A lysine on one of the target's helices does double duty at the binding site: it lies against a methionine of the starting binder and forms salt bridges with two of its aspartates. The target is a retrotransposon Copia-like N-terminal domain-containing protein from Camelineae, and the binder is a helical minibinder of 66 residues. All structures and binding effects here are computed, not measured.

Target sequence: MSTSSEAVVVPNSTSLLNVNMSNVTKLTANNFLMWRRQVHALLDGYDLAGYLDGSVAEPDATVTVQGVTSTNPAHKQWKRQDKLIYSGLIGAISVSVQPLLSKATTSAQIWTKLLDTYANPSRGHKQQLREQIKQWKKGSRSD

Starting binder sequence: SPSYESFLYRQMLSNLRQFRRNYRSAGGGEASREARRMLQDFLDDLLQDDDEELRAAAREFLRSVQ

Folding the sequences together gives this model.
Amino acid sequence: MSTSSEAVVVPNSTSLLNVNMSNVTKLTANNFLMWRRQVHALLDGYDLAGYLDGSVAEPDATVTVQGVTSTNPAHKQWKRQDKLIYSGLIGAISVSVQPLLSKATTSAQIWTKLLDTYANPSRGHKQQLREQIKQWKKGSRSD
Amino acid sequence: SPSYESFLYRQMLSNLRQFRRNYRSAGGGEASREARRMLQDFLDDLLQDDDEELRAAAREFLRSVQ
């Protein structure tokens, strides 16, 4: 355990933050709402929650100025910060849940997949209602 | 030289080590094997990253577990 959590509250493009999630109760199928609240609040406190909802978007990998294309420093900084958040998130997720995330390569992709899986009962409810409506339409078509 | 780049290396290496400790404490099974594959895919991604410090962290992690 690190004795120093080196989260810098005042951001600049040369600063990186590693938010220590080792004390977050790991995500299981049964605690998503509590886990989500803890993780979001922690990242929001360091102005990093935008990496979760995508409001801090990945910049272009290159920039072109007067016909000259070069690497974009903002993209490198973004990738560094996102990989730190990504690895921290994975460490806060139990082994039993991690297979759901096998195709997620960014923090936002993790977050979206978890929300789609656990936080949207209305998606499952909507699908269930659609199936019920189909049954009603079949039954209401009389001779 | 020691700077925020040294910070990135140390922090990523620490996160990778915690990731591995979680797998080892969870025991075997199908979910554990899939989670280990996820770590391997992440390491492959780090090894191909443009950032030297991320590549170095992945290499040191792999060396330390061999």

Each step makes one or two swaps in the reference, the best binder up to that point.

## Step 1: L8Y and M38R

Under L8Y and M38R, predicted affinity for the target drops sharply. Binder L8 rests against target L16, R80 and L84, and binder M38 against target I90, Q98 and L101. The variant cannot be placed reliably. Added bulk and charge may suit these largely nonpolar patches poorly, but the two effects cannot be separated.

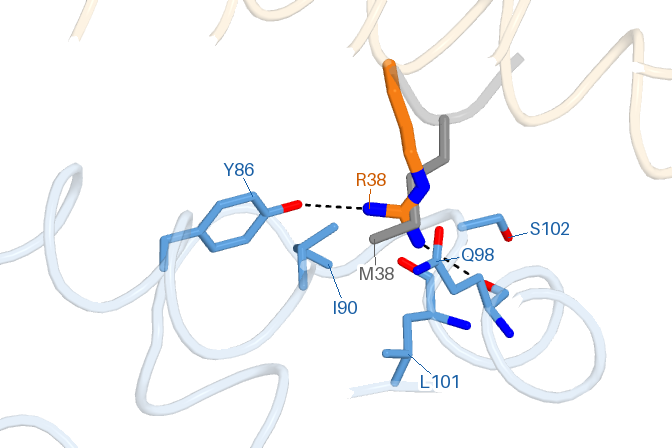
M38R, with the old side chain in gray, the new in orange, and target Y86, I90, Q98, L101 and S102 in blue. The close-ups each come from a single predicted structure, whose polar contacts are dashed; the text follows the consensus of the predictions, so the two can differ.

## Step 2: M12D

If the binder undergoes M12D, the complex is expected to form far less readily. The methionine lies along target K83 and L84, whereas aspartate yields no dependable binding mode. Despite the nearby lysine, this position seems to need nonpolar surface more than negative charge.

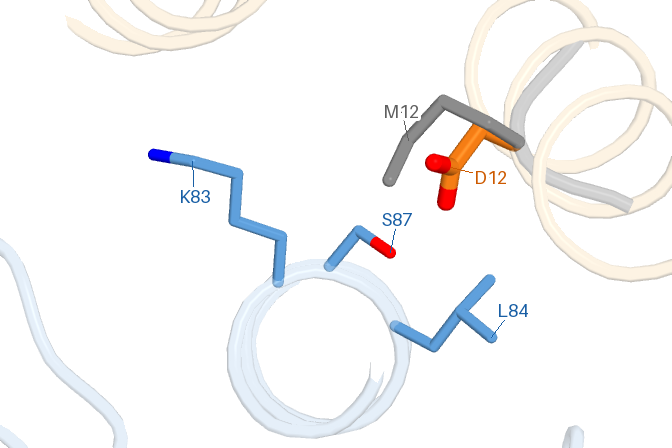
M12D, overlaid on the earlier pose, beside target K83, L84 and S87.

## Step 3: F42N

Owing to F42N, the modelled complex weakens greatly. The phenyl ring covers target Y86 and S87, and without it the binder's placement becomes uncertain. A small, polar amide probably cannot replace that broad contact.

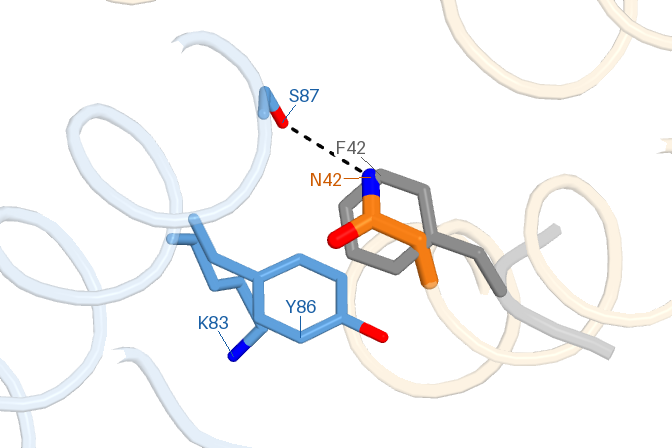
F42N beside target K83, Y86 and S87.

## Step 4: F7L

The complex bearing F7L is predicted to be much tighter than with the reference. Contact at this position shifts from target L16 to N18, while binder N15 loses its hydrogen bond to that asparagine. Leucine may fit the target loop more easily, although the contacts do not explain so large a gain. The swap is carried forward.

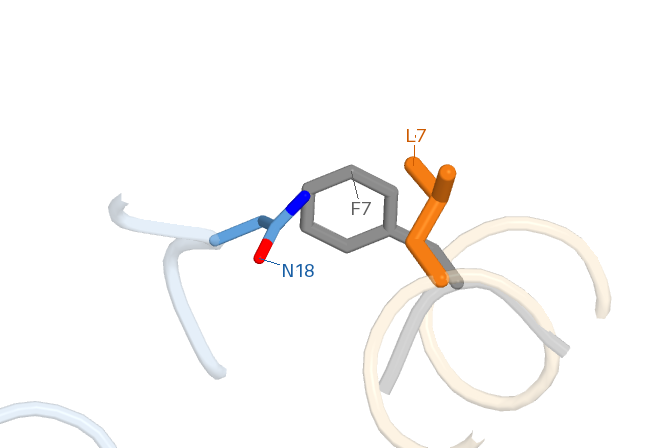
F7L beside target N18, with the old binder overlaid on the new pose.

## Step 5: Y23Q

The Y23Q variant's computed affinity sinks far below that of the reference. Tyrosine only grazes target V95, and glutamine only grazes V95 and Q98. Binder M38 gains contact with target I90, while binder F42 loses target K83. These small shifts leave the size of the loss unexplained.

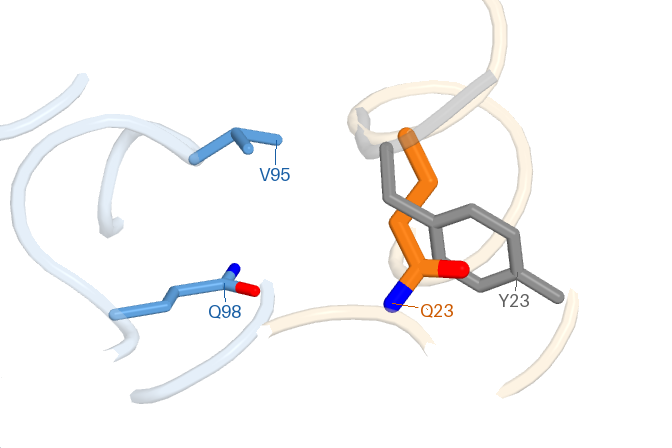
Y23Q near target V95 and Q98.

## Step 6: N15I and A26P

Under N15I and A26P, predicted affinity falls steeply. Binder N15 hydrogen-bonds to target S87 and binder A26 touches target V95, but the variant has no well-defined placement. Isoleucine cannot make that bond, and proline may distort the binder's first helix, so either could be responsible.

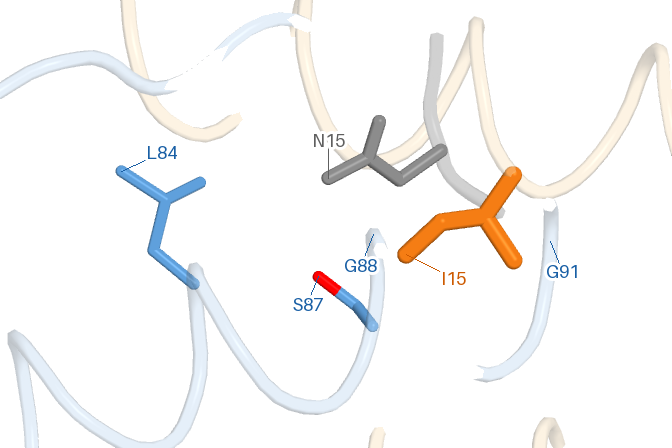
N15I, overlaid on the earlier pose, beside target L84, S87, G88 and G91.

## Step 7: F19K

If the binder takes F19K, the complex is expected to form much less readily. Phenylalanine sits against target I90 and Q98. Lysine hydrogen-bonds to Q98 but leaves I90, and the binder adopts a different pose. A polar bond appears to be a poor substitute for covering the isoleucine.

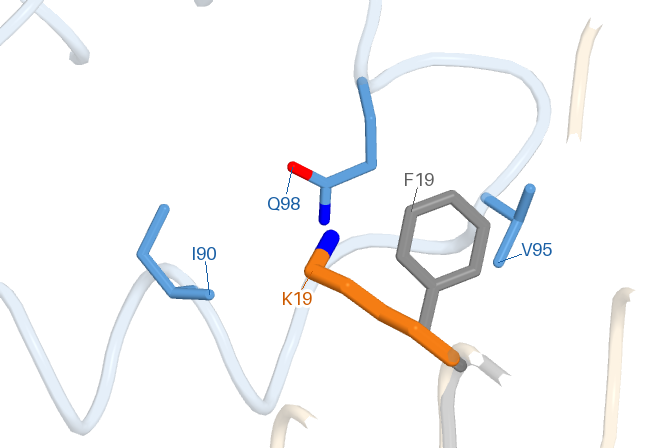
F19K near target I90, V95 and Q98, with the old binder overlaid on the new pose.

## Step 8: Q18R and D41R

Owing to Q18R and D41R, the modelled complex strengthens. Binder Q18 simply rests on target G91, whereas arginine hydrogen-bonds to the backbone of target M21 and G91 and touches S22. Binder position 41, previously without a lasting contact, now bonds to the backbone of target S102. Binder N22 also gains a hydrogen bond to target K26, and binder Y23 settles against target V95. Arginine's length and hydrogen-bond donors plausibly suit exposed backbone carbonyls. Both swaps enter the reference, with neither credited alone.

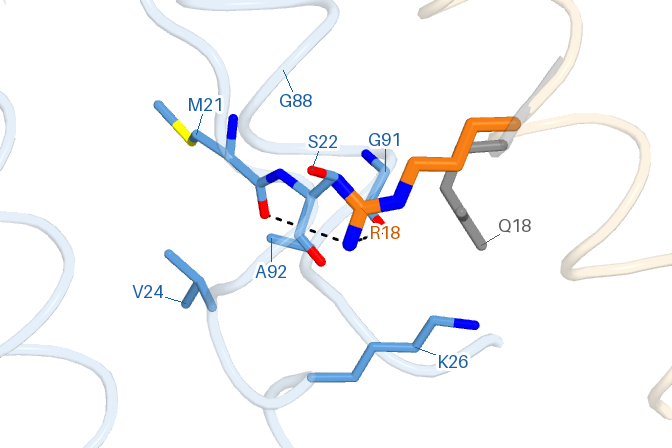
Q18R among target residues including M21, S22, K26 and G91.

## Step 9: A26L and A35Y

The complex bearing A26L and A35Y is predicted to be far looser than with the reference. Both positions keep their target partners, V95 and Q98 respectively. Binder E34 and D50 gain polar contacts, but binder F19, N22 and Y23 lose their respective contacts with target Q98, G91 and V95. The larger side chains may wedge the first helix away.

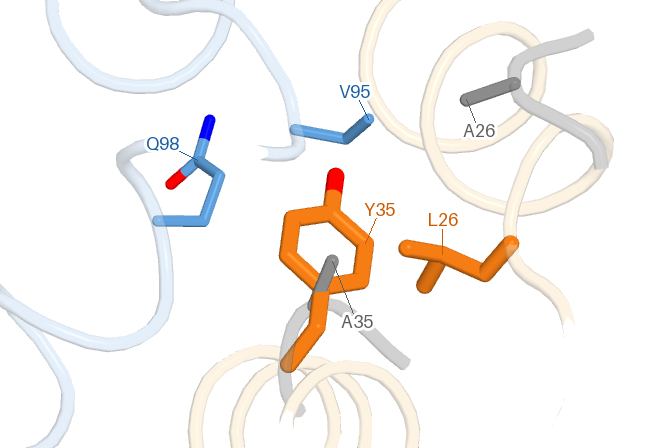
A26L and A35Y beside target V95 and Q98.

## Step 10: R18M and A31R

With R18M and A31R, computed affinity sinks far below that of the reference. Methionine touches target M21, S22 and G91 but lacks arginine's backbone bonds. Binder position 31 trades target V95 and P99 for S96, and binder N22 exchanges its bond to target K26 for one to the I93 backbone. Lost bonds, crowding at position 31, or both may be the cause.

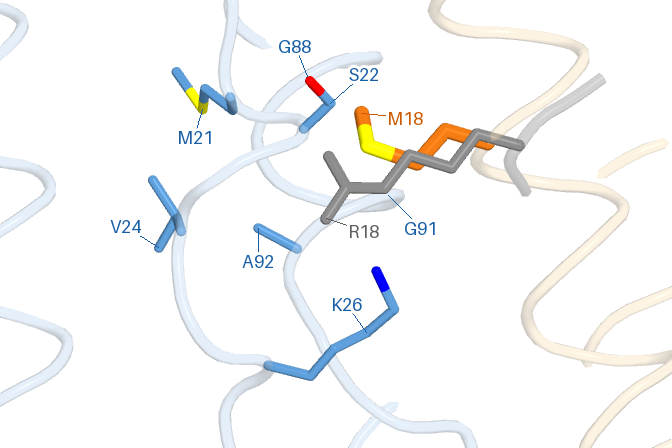
R18M near target M21, S22, K26 and G91.

## Step 11: R18Q and F42Y

Under R18Q and F42Y, predicted affinity goes down sharply. Glutamine keeps only a contact with target G91, and the links from binder N22 and Y23 to target K26 and V95 disappear. Tyrosine retains target Y86 and S87 and adds contact with K83, including a backbone hydrogen bond. These additions apparently do not offset the losses.

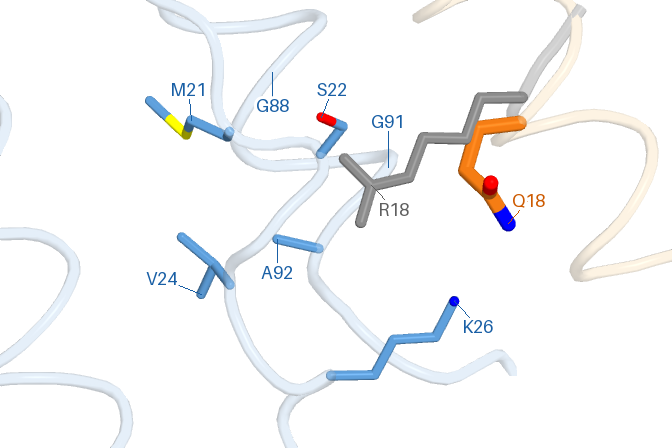
R18Q near target M21, S22, K26 and G91.

## Step 12: L7R and L46Y

If the binder undergoes L7R and L46Y, the complex is expected to form far less readily. In the reference, binder L7 meets target L16 and N18, while binder L46 only brushes target K83. No reliable arrangement emerges for the variant, leaving charge at position 7 and bulk at position 46 as possible causes.

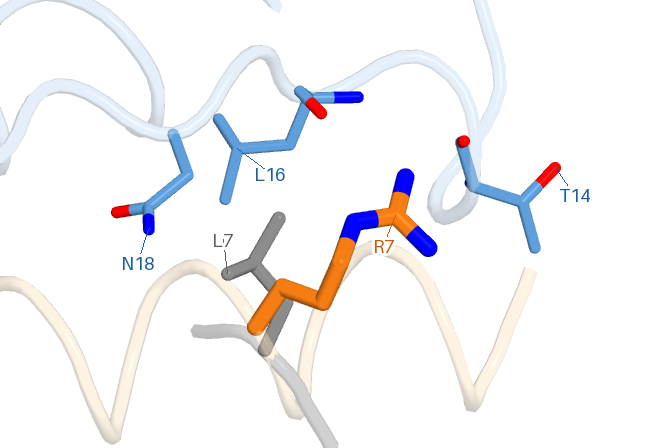
L7R, overlaid on the earlier pose, beside target T14, L16 and N18.

## Step 13: L7F and R18K

Owing to L7F and R18K, the modelled complex weakens greatly. Phenylalanine contacts target L16 and L17 instead of L16 and N18. Lysine bonds to target N20 instead of the M21 and G91 backbone. Positive charge alone thus seems unable to reproduce arginine's contacts, although undoing the favorable swap of step 4 could itself explain the loss.

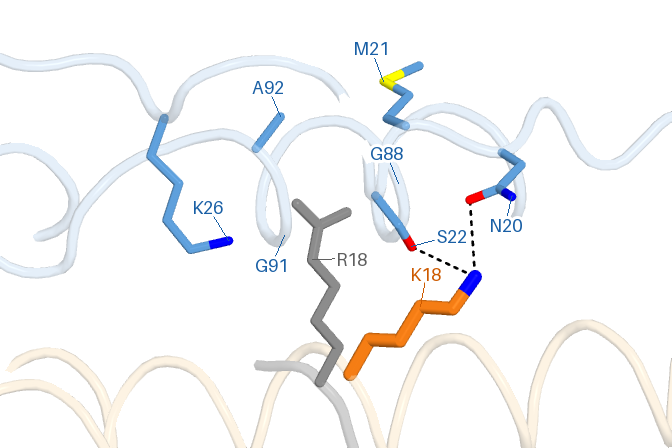
R18K near target N20, M21, S22 and G91.

## Step 14: F19L and M38I

The complex bearing F19L and M38I is predicted to be tighter than with the reference. Leucine keeps target I90 and gives up Q98. Isoleucine reaches target I90, Q98 and L101, where the reference's methionine meets only L101. Binder R41 adds a backbone bond to target A104 and contact with T105, although binder M12 and Y23 lose contacts. The two aliphatic side chains may fit the patch better together, and both are kept.

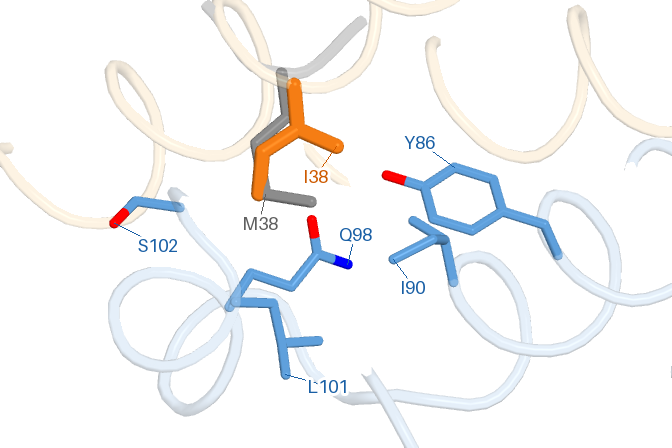
M38I beside target Y86, I90, Q98, L101 and S102.

## Step 15: R18H and R41F

With R18H and R41F, computed affinity falls far below that of the reference. The arginines bond to the target backbone at M21 and G91 and at S102 and A104, respectively. The variant has no trustworthy pose, plausibly because neither ring matches arginine's reach and hydrogen bonding.

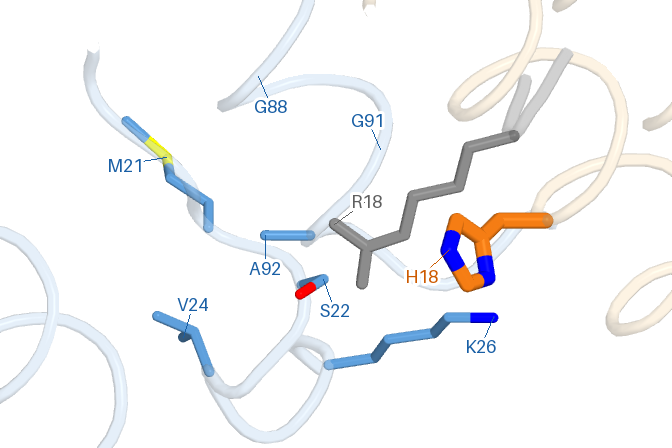
R18H, overlaid on the earlier pose, near target M21, S22 and G91.

## Step 16: L46A

Under L46A, predicted affinity drops steeply. The leucine makes only glancing contact with target K83, yet with alanine the binder cannot be positioned reliably. Interface contacts do not explain this; the leucine may support the binder's own fold.

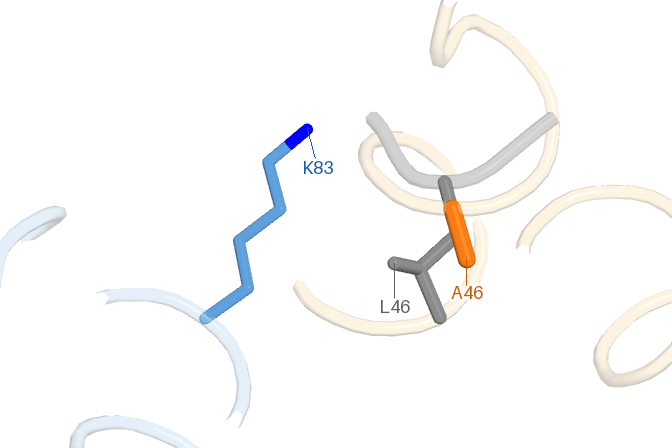
L46A, overlaid on the earlier pose, near target K83.

## Step 17: S32N and E53N

If the binder takes S32N and E53N, the complex is expected to form about as readily as before. With either side chain, binder position 32 only skims target V95 and position 53 has no persistent partner. Binder N15 gains a backbone bond to target L84 without evident benefit, and the reference is unchanged.

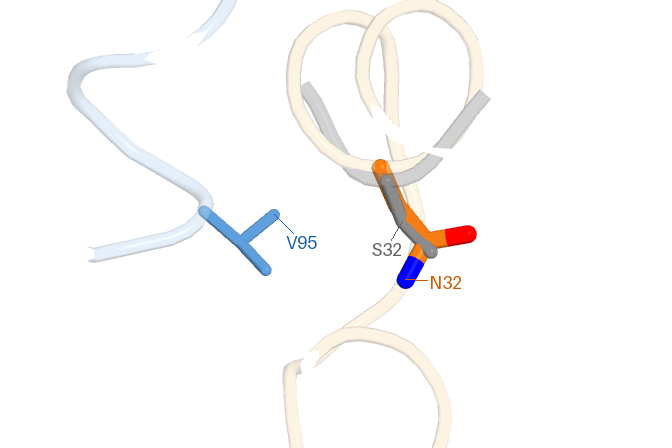
S32N near target V95.

## Step 18: F42Y

Owing to F42Y, the modelled complex weakens. Tyrosine keeps the ring's contacts with target K83, Y86 and S87 and adds a bond to the K83 backbone. Binder N15 also gains a bond, but binder Q11 and R41 lose contact with target L84 and T105, respectively. Accommodating the hydroxyl may cost more than its bond returns. The larger loss in step 11 suggests that R18Q contributes there, although the references differ.

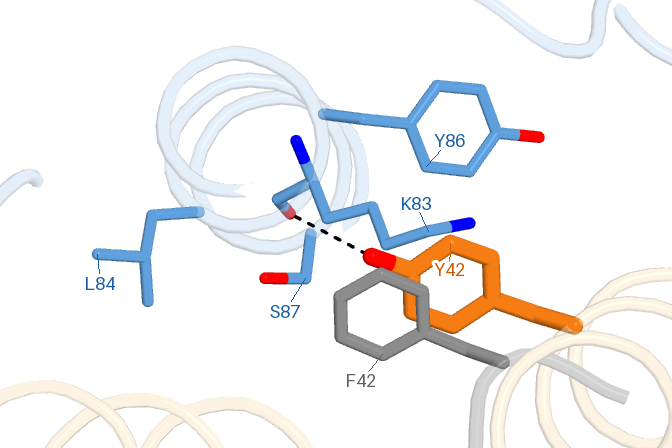
F42Y beside target K83, L84, Y86 and S87.

## The final design

The best design overall comes from step 14. It carries F7L, Q18R, F19L, M38I and D41R, and is predicted to bind far more tightly than the starting binder.

Final binder sequence: SPSYESLLYRQMLSNLRRLRRNYRSAGGGEASREARRILQRFLDDLLQDDDEELRAAAREFLRSVQ

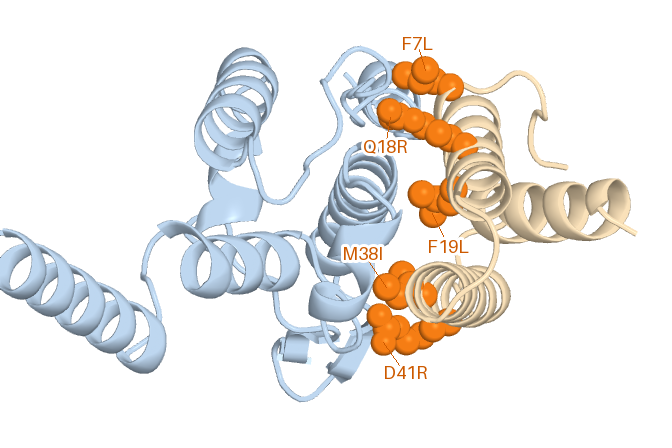
The final complex, with the target in pale blue, the binder in pale orange, and side chains that differ from the start as orange spheres.

The predictions favor a nonpolar center, with binder L8 and M12 around target L84, binder L19 and I38 around target I90, and binder F42 over target K83, Y86 and S87. They also favor leucine at binder positions 7 and 46 and tyrosine at 23, although none is a main contact in the final complex.

Around that center, they favor arginines at binder positions 18 and 41 that reach the target backbone. Binder Q11, N15 and N22 supply further hydrogen bonds, and binder D45, D49 and D51 pair with target K83 and R80, though none of these six is tested alone.

The predictions disfavor charge at binder positions 12 and 19, an amide or added hydroxyl at 42, and a shortened side chain at 46. On the evidence of paired swaps only, they also favor keeping alanine at binder positions 26, 31 and 35, where the binder lies close to target V95, Q98 and P99.